The target is a bacterial macro domain-containing protein.

Target sequence: MGIYIELNNFEVPKNLLFLKAEVKYGAPNYKKMIDELKKHHEMTNEKIAYLLPMAGASGVADWARGVTPKYEVGEAFIELWKALTDKTNQDIPRVKYWRV

Starting minibinder sequence: PSLEEEIRRALDEAADEMEASIRRIKSKDDRDRAFLVLSMIRSSRSLRRRVHLGQLYVVSYGGLDPEFARRLREKLAVLEAMVDEWEAQQQ

Predicted starting complex, target first:
Amino acid sequence: MGIYIELNNFEVPKNLLFLKAEVKYGAPNYKKMIDELKKHHEMTNEKIAYLLPMAGASGVADWARGVTPKYEVGEAFIELWKALTDKTNQDIPRVKYWRV
Amino acid sequence: PSLEEEIRRALDEAADEMEASIRRIKSKDDRDRAFLVLSMIRSSRSLRRRVHLGQLYVVSYGGLDPEFARRLREKLAVLEAMVDEWEAQQQ
Repeated sequence: MGIYIELNNFEVPKNLLFLKAEVKYGAPNYKKMIDELKKHHEMTNEKIAYLLPMAGASGVADWARGVTPKYEVGEAFIELWKALTDKTNQDIPRVKYWRV
Repeated sequence: PSLEEEIRRALDEAADEMEASIRRIKSKDDRDRAFLVLSMIRSSRSLRRRVHLGQLYVVSYGGLDPEFARRLREKLAVLEAMVDEWEAQQQ
């Protein structure tokens, strides 16, 4: 009863539906994360790939150009990024779908 | 013992178990890469970073010893919660 009532009282404007899909909660921006590691944490595509044995340096380069890594490799990369930057999941830069 | 000492002891214990698991890996290349992550864990001063590196280990190398990986993942979940509590006490 309560959950149903709350859902019925919540009208979702079309622009709010767009906001729910907005980049704040989108996929990790691997290009930005890789750039950060290379610029500030002395990494290279080869060093990153060595720490992620499920990937080669060409795979890391592909992610930097916009290819999405597979789930397991992406998860491992995110853990590496957190370890090297001392940042949290909330700090992960995200891909934006809309520019408002 | 303090919460920090409990966390540190548990992470050291996990690192020792990780080393034993790594030494049973047959591929030299896999052992060398896994040892690099272990070395990063042991040289890290940050309890939080050790937990993250442990999680990296599970995702990257867990398939090489699935039984150990399962136990390590469970232990890391507990340790992450303990680190959360310890960091809250520092505020």

Every gain or loss described here is a computational estimate, as is every structure; nothing is measured.

What happens when the binder takes p.Arg33Phe in helix 2 and p.His52Gln in helix 3? Predicted affinity falls. The pair trades a positive charge for an aromatic ring and an imidazole for an amide. Neither this mutant nor the starting binder can be placed reliably on the target, so contacts cannot explain the drop. The starting binder remains the parent sequence.

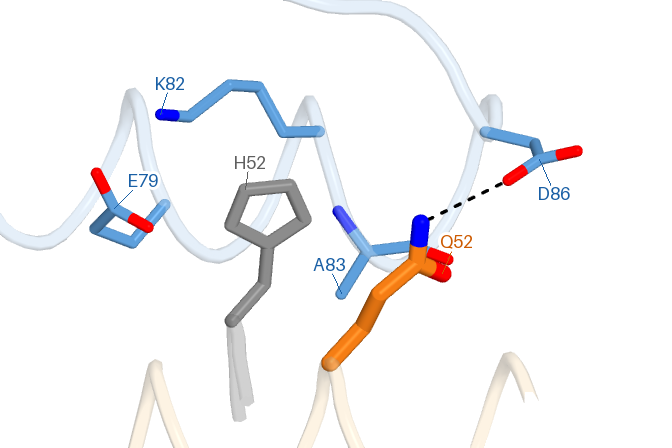
Binder mutation p.His52Gln, with the old side chain gray, the new one orange, and target Glu79, Lys82, Ala83 and Asp86 blue. Here and below, any dashes link polar atoms that lie close in one sampled model; some don't hold up in repeat predictions, and the text doesn't count them.

How does p.His52Phe fare alone? It is expected to hurt and is set aside. Phenylalanine keeps a flat ring but lacks histidine's hydrogen-bonding nitrogens. With the binding mode still uncertain, the loss cannot be tied to any target residue.

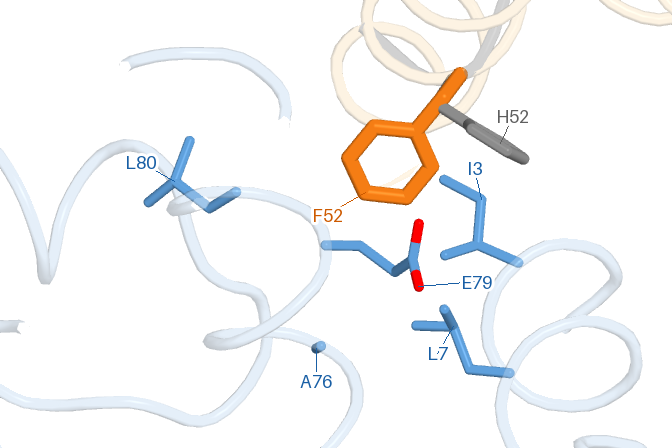
Binder p.His52Phe, with the parent overlaid on the mutant's pose, and target Ile3, Leu7, Ala76, Glu79 and Leu80.

What about p.Arg33Met together with p.Arg49Gln? Predicted binding is reduced, and the parent sequence stands. Helices 2 and 3 each give up a positive charge, but there is no trustworthy model of the complex, and the two effects cannot be separated.

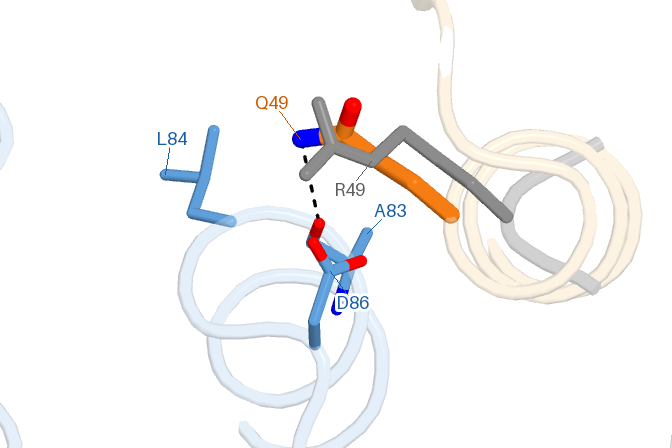
Binder p.Arg49Gln beside target Ala83, Leu84 and Asp86.

What does p.Leu56Met do in helix 3? Predicted affinity rises, and this mutant becomes the parent sequence. The binder now takes a well-defined position, with Met56 resting against target Leu52, Ala76 and Leu80. Flexible, unbranched methionine may fit this hydrophobic patch better than leucine, though there are no reliable earlier contacts to compare.

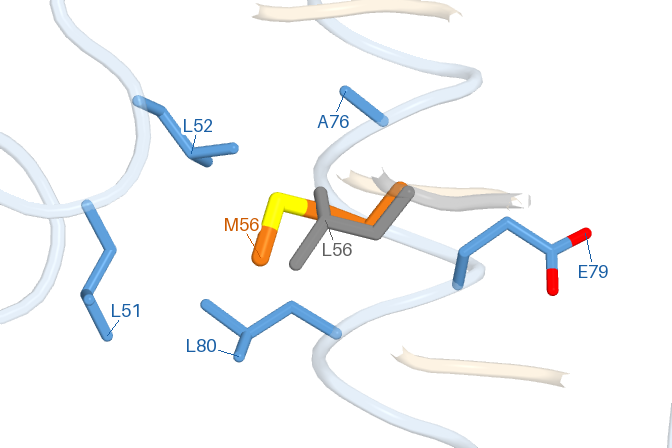
Binder p.Leu56Met among target Leu51, Leu52, Ala76, Glu79 and Leu80.

How does helix 2 respond to p.Asp30Leu? Predicted binding is greatly improved, and the mutation is kept. The aspartate has no lasting contact with the target, whereas leucine lies against target Pro53. Binder Arg33 also exchanges its contact with that proline for a hydrogen bond to the backbone of target Ala49. A nonpolar side chain probably suits the proline ring better than a carboxylate does.

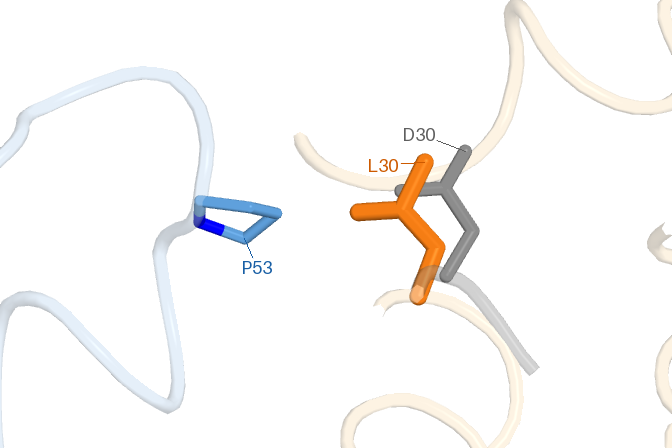
Binder p.Asp30Leu next to target Pro53.

What is the effect of p.Ser60Ala in helix 3? It is computed to be favorable and joins the parent sequence. Serine and alanine both only graze target Leu51, Leu52, Pro53, Met54 and Ala76, so the contacts do not explain the gain. Alanine may stabilize the helix, or spare a hydroxyl from largely nonpolar surroundings.

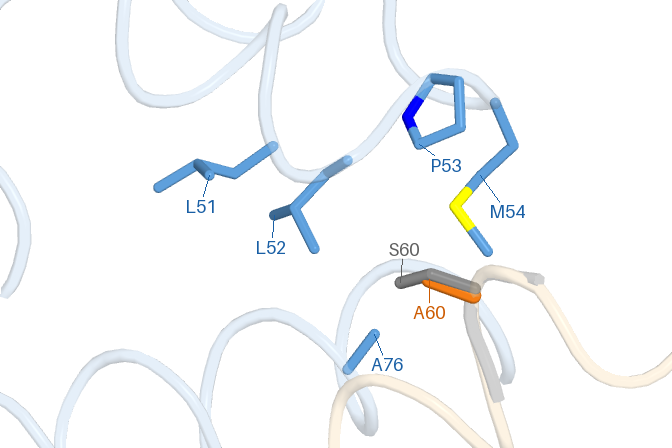
Binder p.Ser60Ala with target Leu51, Leu52, Pro53, Met54 and Ala76.

What follows from p.Leu30Val? Predicted affinity falls, so leucine stays. Binder Leu30 reaches target Pro53, but the shorter valine makes no consistent contact. Being hydrophobic is apparently not enough here without the length to span the gap, and valine's branching near the backbone is also less suited to a helix.

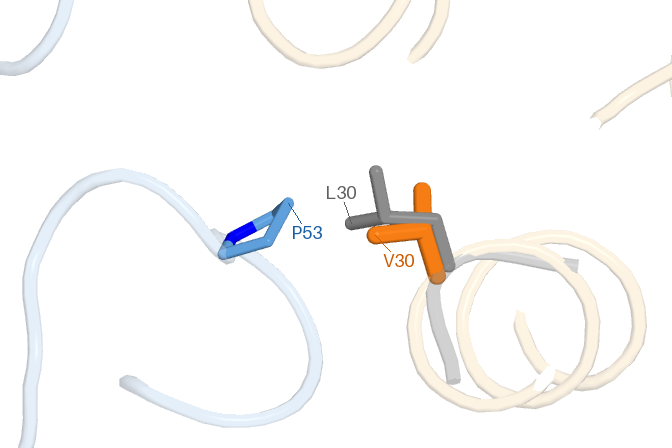
Binder p.Leu30Val near target Pro53.

How does p.His52Gln behave alone in the current parent sequence? Predicted binding is sharply reduced, and the mutant is dropped. Both side chains lean on target Lys82 and Ala83, but histidine's hydrogen bond to target Glu79 gives way to one with the backbone of target Lys87. Binder Gln55, Met56 and Val59 also lose touch with target Glu79, Ala76 and Glu72, respectively, suggesting that helix 3 sits less snugly.

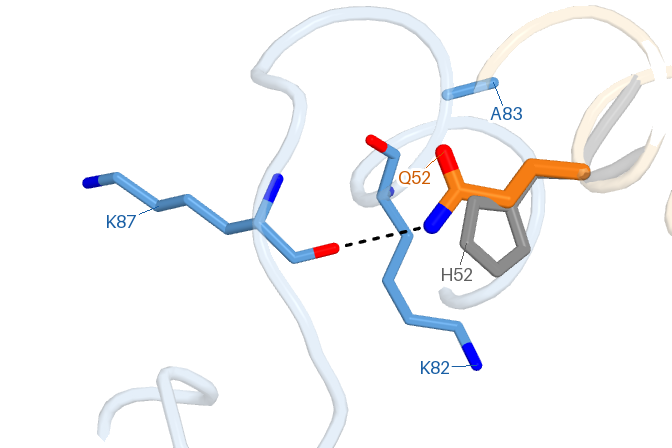
Binder p.His52Gln, with the parent overlaid on the mutant's pose, and target Lys82, Ala83 and Lys87.

What comes of p.Arg33Leu? It is expected to hurt badly and is not kept. In the parent sequence, Arg33 hydrogen-bonds to the backbone of target Ala49 and Tyr50 while lying against target Tyr50 and Pro53. With leucine, the binder can no longer be positioned with confidence. Those bonds, which a leucine side chain cannot make, may anchor helix 2.

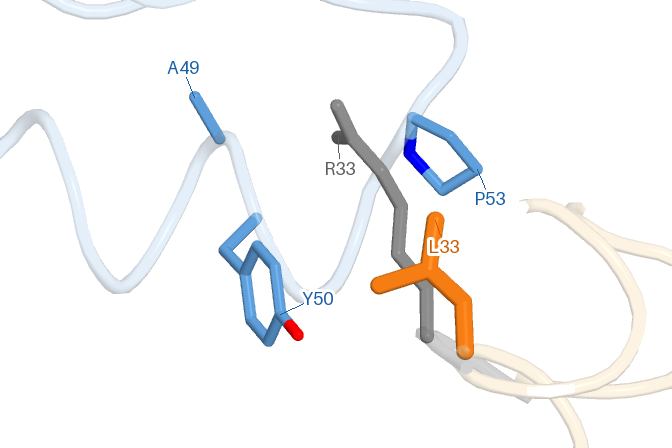
Binder p.Arg33Leu with target Ala49, Tyr50 and Pro53.

Where does p.His52Tyr lead? Predicted affinity falls steeply, and histidine is retained. Tyrosine still touches target Lys82 and Ala83 but makes no hydrogen bond to target Glu79. Binder Arg33 also loses its bond to the target Tyr50 backbone, and binder Val59 parts from target Glu72. The bulkier ring seems to supply packing without a suitable polar interaction.

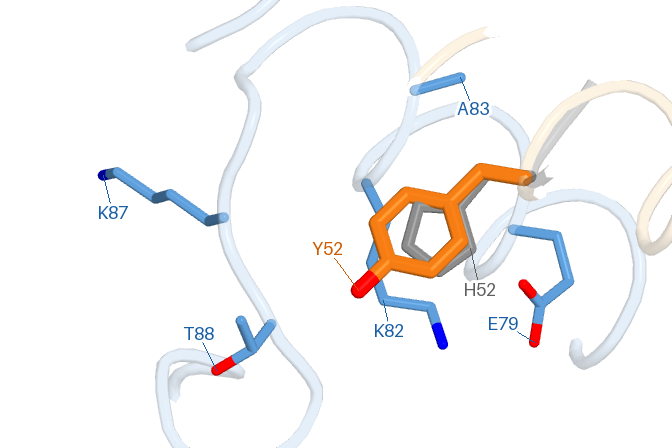
Binder p.His52Tyr amid target Glu79, Lys82, Ala83, Lys87 and Thr88.

What if p.Met40Gln in helix 2 is paired with p.Ser46Thr in a loop? The pair is computed to be strongly unfavorable, and neither is carried forward. Binder Met40 presses against target Leu51, a contact the polar glutamine does not maintain. At binder position 46, either residue merely brushes target Asp86. The lost hydrophobic contact is the likelier cause, although neither mutation is tested alone.

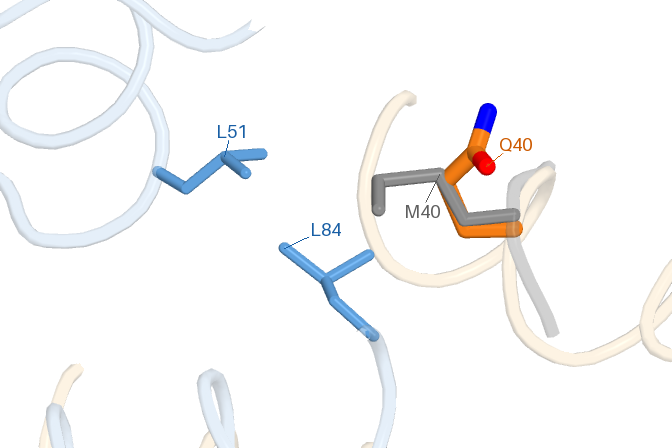
Binder p.Met40Gln with target Leu51 and Leu84.

How do p.Leu36Glu and p.His52Arg act together? Predicted binding is improved, and both enter the parent sequence. On helix 2, Glu36 preserves leucine's contacts with target Tyr50 and Leu51 and adds packing and a salt bridge with target Lys47. Binder Arg52 forgoes histidine's bond to target Glu79, stays against target Ala83, and hydrogen-bonds to the target backbone at Lys82, Asp86 and Lys87, where a helix runs into a loop.

Elsewhere, binder Arg33 and Arg49 gain bonds to the backbone of target Met54 and Leu84, respectively, and binder Tyr61 settles against target Leu51. Binder Arg49, Gln55 and Met56 lose their respective packing against target Ala83, Glu79 and Leu52. The new polar contacts plausibly outweigh these losses, but neither mutation can be credited alone.

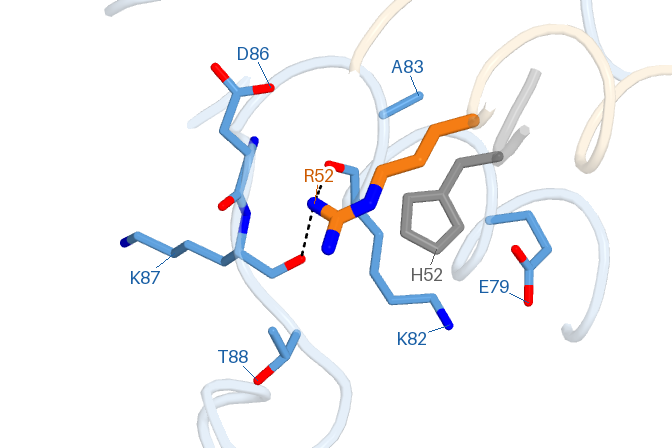
Binder p.His52Arg with target Glu79, Lys82, Ala83, Asp86, Lys87 and Thr88.

What does p.Arg49Asn bring? Predicted affinity falls markedly, so arginine stays. Binder Arg49 bonds to the backbone of target Ala83 and Leu84, rests on that leucine and forms a salt bridge with target Asp86. The short, neutral asparagine only skims target His41 and Leu84. Binder Arg52 picks up a salt bridge to target Asp86, but binder Arg33 loses its packing against target Pro53 and its backbone bonds to target Tyr50 and Met54. Both reach and charge probably matter.

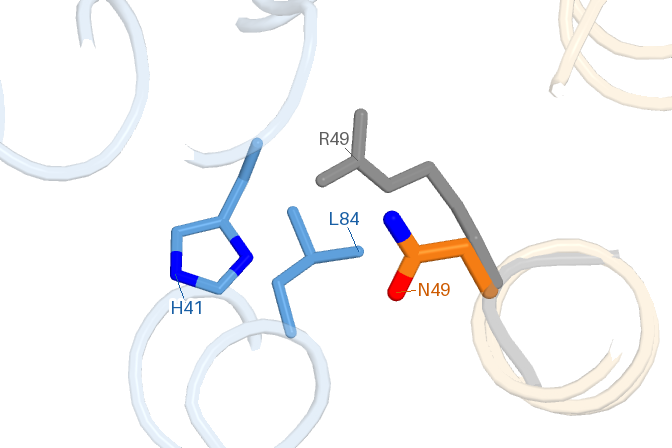
Binder p.Arg49Asn, with the parent overlaid on the mutant's pose, and target His41 and Leu84.

And p.Leu30Arg combined with p.Arg52Gln? The combination is expected to hurt considerably and is discarded. Binder Arg30 remains against target Pro53 and adds a bond to its backbone. Binder Gln52 still touches target Ala83 but lacks arginine's bonds to the target backbone at Lys82, Asp86 and Lys87. Position 52 is the likelier source of the loss, in keeping with the earlier glutamine mutants, though this pair does not isolate it.

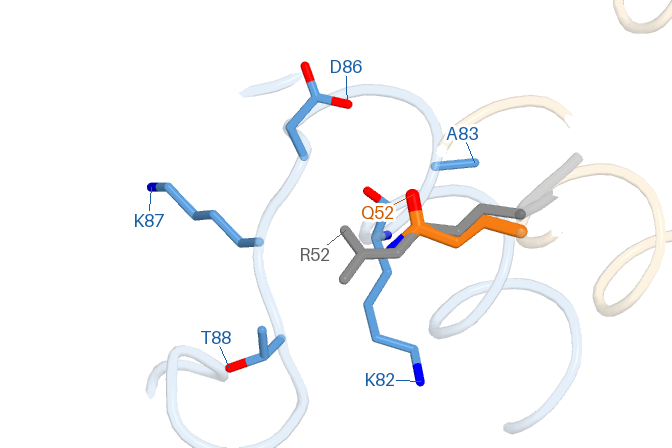
Binder p.Arg52Gln beside target Lys82, Ala83, Asp86, Lys87 and Thr88.

What results from p.Leu30Phe with p.Met40Val? Predicted binding is much reduced, leaving the parent sequence in place. Phenylalanine meets target Pro53 as leucine does, while valine loses methionine's contact with target Leu51. New contacts from binder Val37 to target Leu51 and binder Ala60 to target Pro53 evidently do not compensate. Suspicion again falls on the removal of binder Met40, but the phenylalanine may contribute.

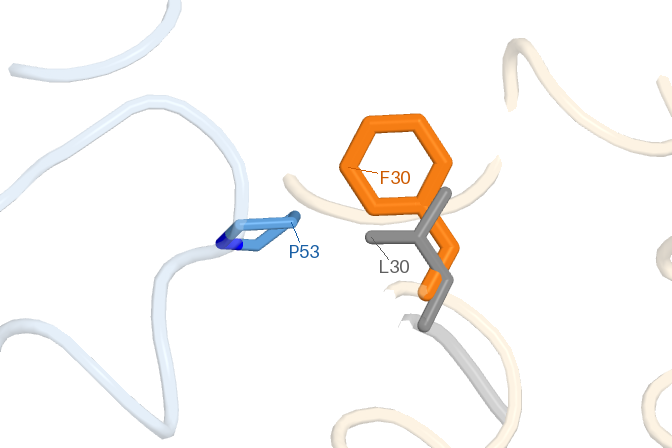
Binder p.Leu30Phe alongside target Pro53.

How does p.Tyr61Phe play out in helix 3? It is computed to be unfavorable and is left behind. Tyrosine lies against target Leu51 and Pro53 and hydrogen-bonds to that leucine's backbone, whereas phenylalanine keeps only the proline contact. Binder Arg33 also loses its packing against target Pro53 and its bond to target Met54. The hydroxyl appears to hold the ring in position.

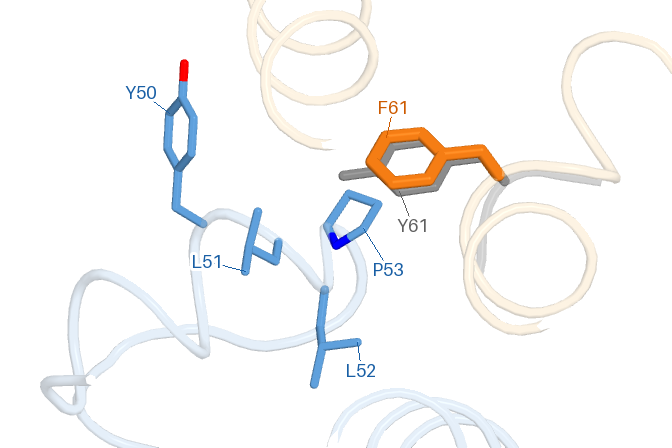
Binder p.Tyr61Phe with target Tyr50, Leu51, Leu52 and Pro53.

What about p.Tyr61Val at the same position? Predicted affinity falls a long way, and tyrosine remains. Valine touches target Pro53 but neither bonds to nor rests on target Leu51. Binder Arg33 again loses its bond to target Met54, while binder Arg52 gains packing against target Asp86. The contacts do not show why valine costs more than phenylalanine; its smaller surface and weaker helix preference are possible reasons.

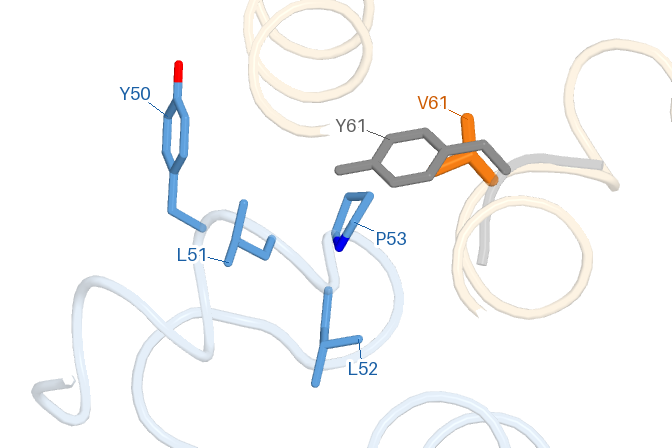
Binder p.Tyr61Val near target Tyr50, Leu51, Leu52 and Pro53.

What does p.Arg33Met do by itself? It is computed to be highly unfavorable and is not adopted. Methionine preserves the packing against target Tyr50 and Pro53 but none of arginine's bonds to the target backbone at Ala49, Tyr50 and Met54. Binder Leu30 also slips off target Pro53, and binder Tyr61 no longer rests on target Leu51. As with leucine here, a nonpolar side chain seems unable to replace the hydrogen-bonding guanidinium group.

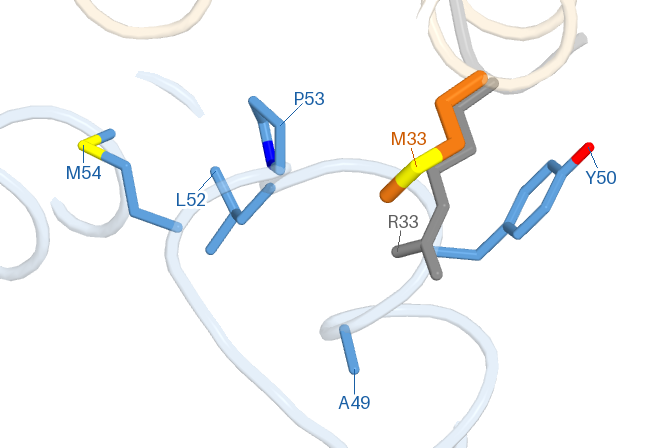
Binder p.Arg33Met with target Ala49, Tyr50, Leu52, Pro53 and Met54.

The best design overall carries p.Asp30Leu, p.Leu36Glu, p.His52Arg, p.Leu56Met and p.Ser60Ala. Its predicted binding is greatly improved over the start, and its interface is modelled with confidence.

Its sequence: PSLEEEIRRALDEAADEMEASIRRIKSKDLRDRAFEVLSMIRSSRSLRRRVRLGQMYVVAYGGLDPEFARRLREKLAVLEAMVDEWEAQQQ

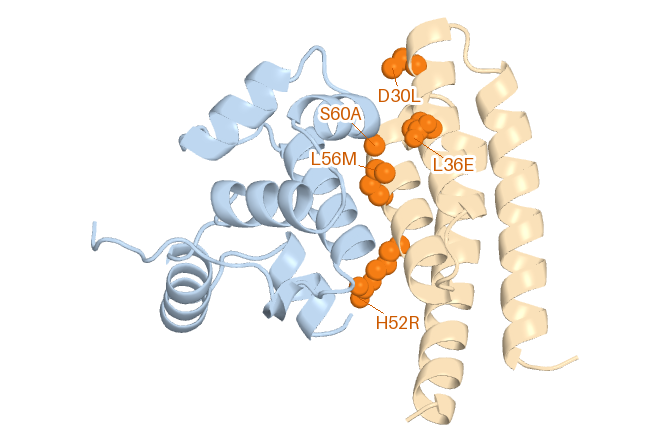
The whole final complex, with the target pale blue, the binder pale orange and side chains that differ from the start as orange spheres.

The predictions favor a binder that offers hydrogen bonds to this target's exposed backbone. Binder Arg33 serves target Ala49, Tyr50 and Met54, and binder Tyr61 serves target Leu51. Binder Arg49 and Arg52 engage the target's stretch from Lys82 to Lys87. Charges are matched as well, with binder Arg49 facing target Asp86 and binder Glu36 facing target Lys47, although the glutamate is introduced only together with binder Arg52.

Around these bonds, the models prefer nonpolar side chains of suitable length: binder Leu30 on target Pro53, binder Met40 on target Leu51, binder Met56 on target Glu79 and Leu80, and the small binder Ala60 on target Leu52. Binder Leu53 adds packing against target Ala83, and binder Val59 against target Glu75 and Ala76.

In the binder, the predictions argue against nonpolar replacements for Arg33, asparagine at 49, glutamine, phenylalanine or tyrosine at 52, aspartate or valine at 30, and removing the hydroxyl or ring of Tyr61. Shorter or polar substitutes for Met40 also look unfavorable, though only on the evidence of double mutants.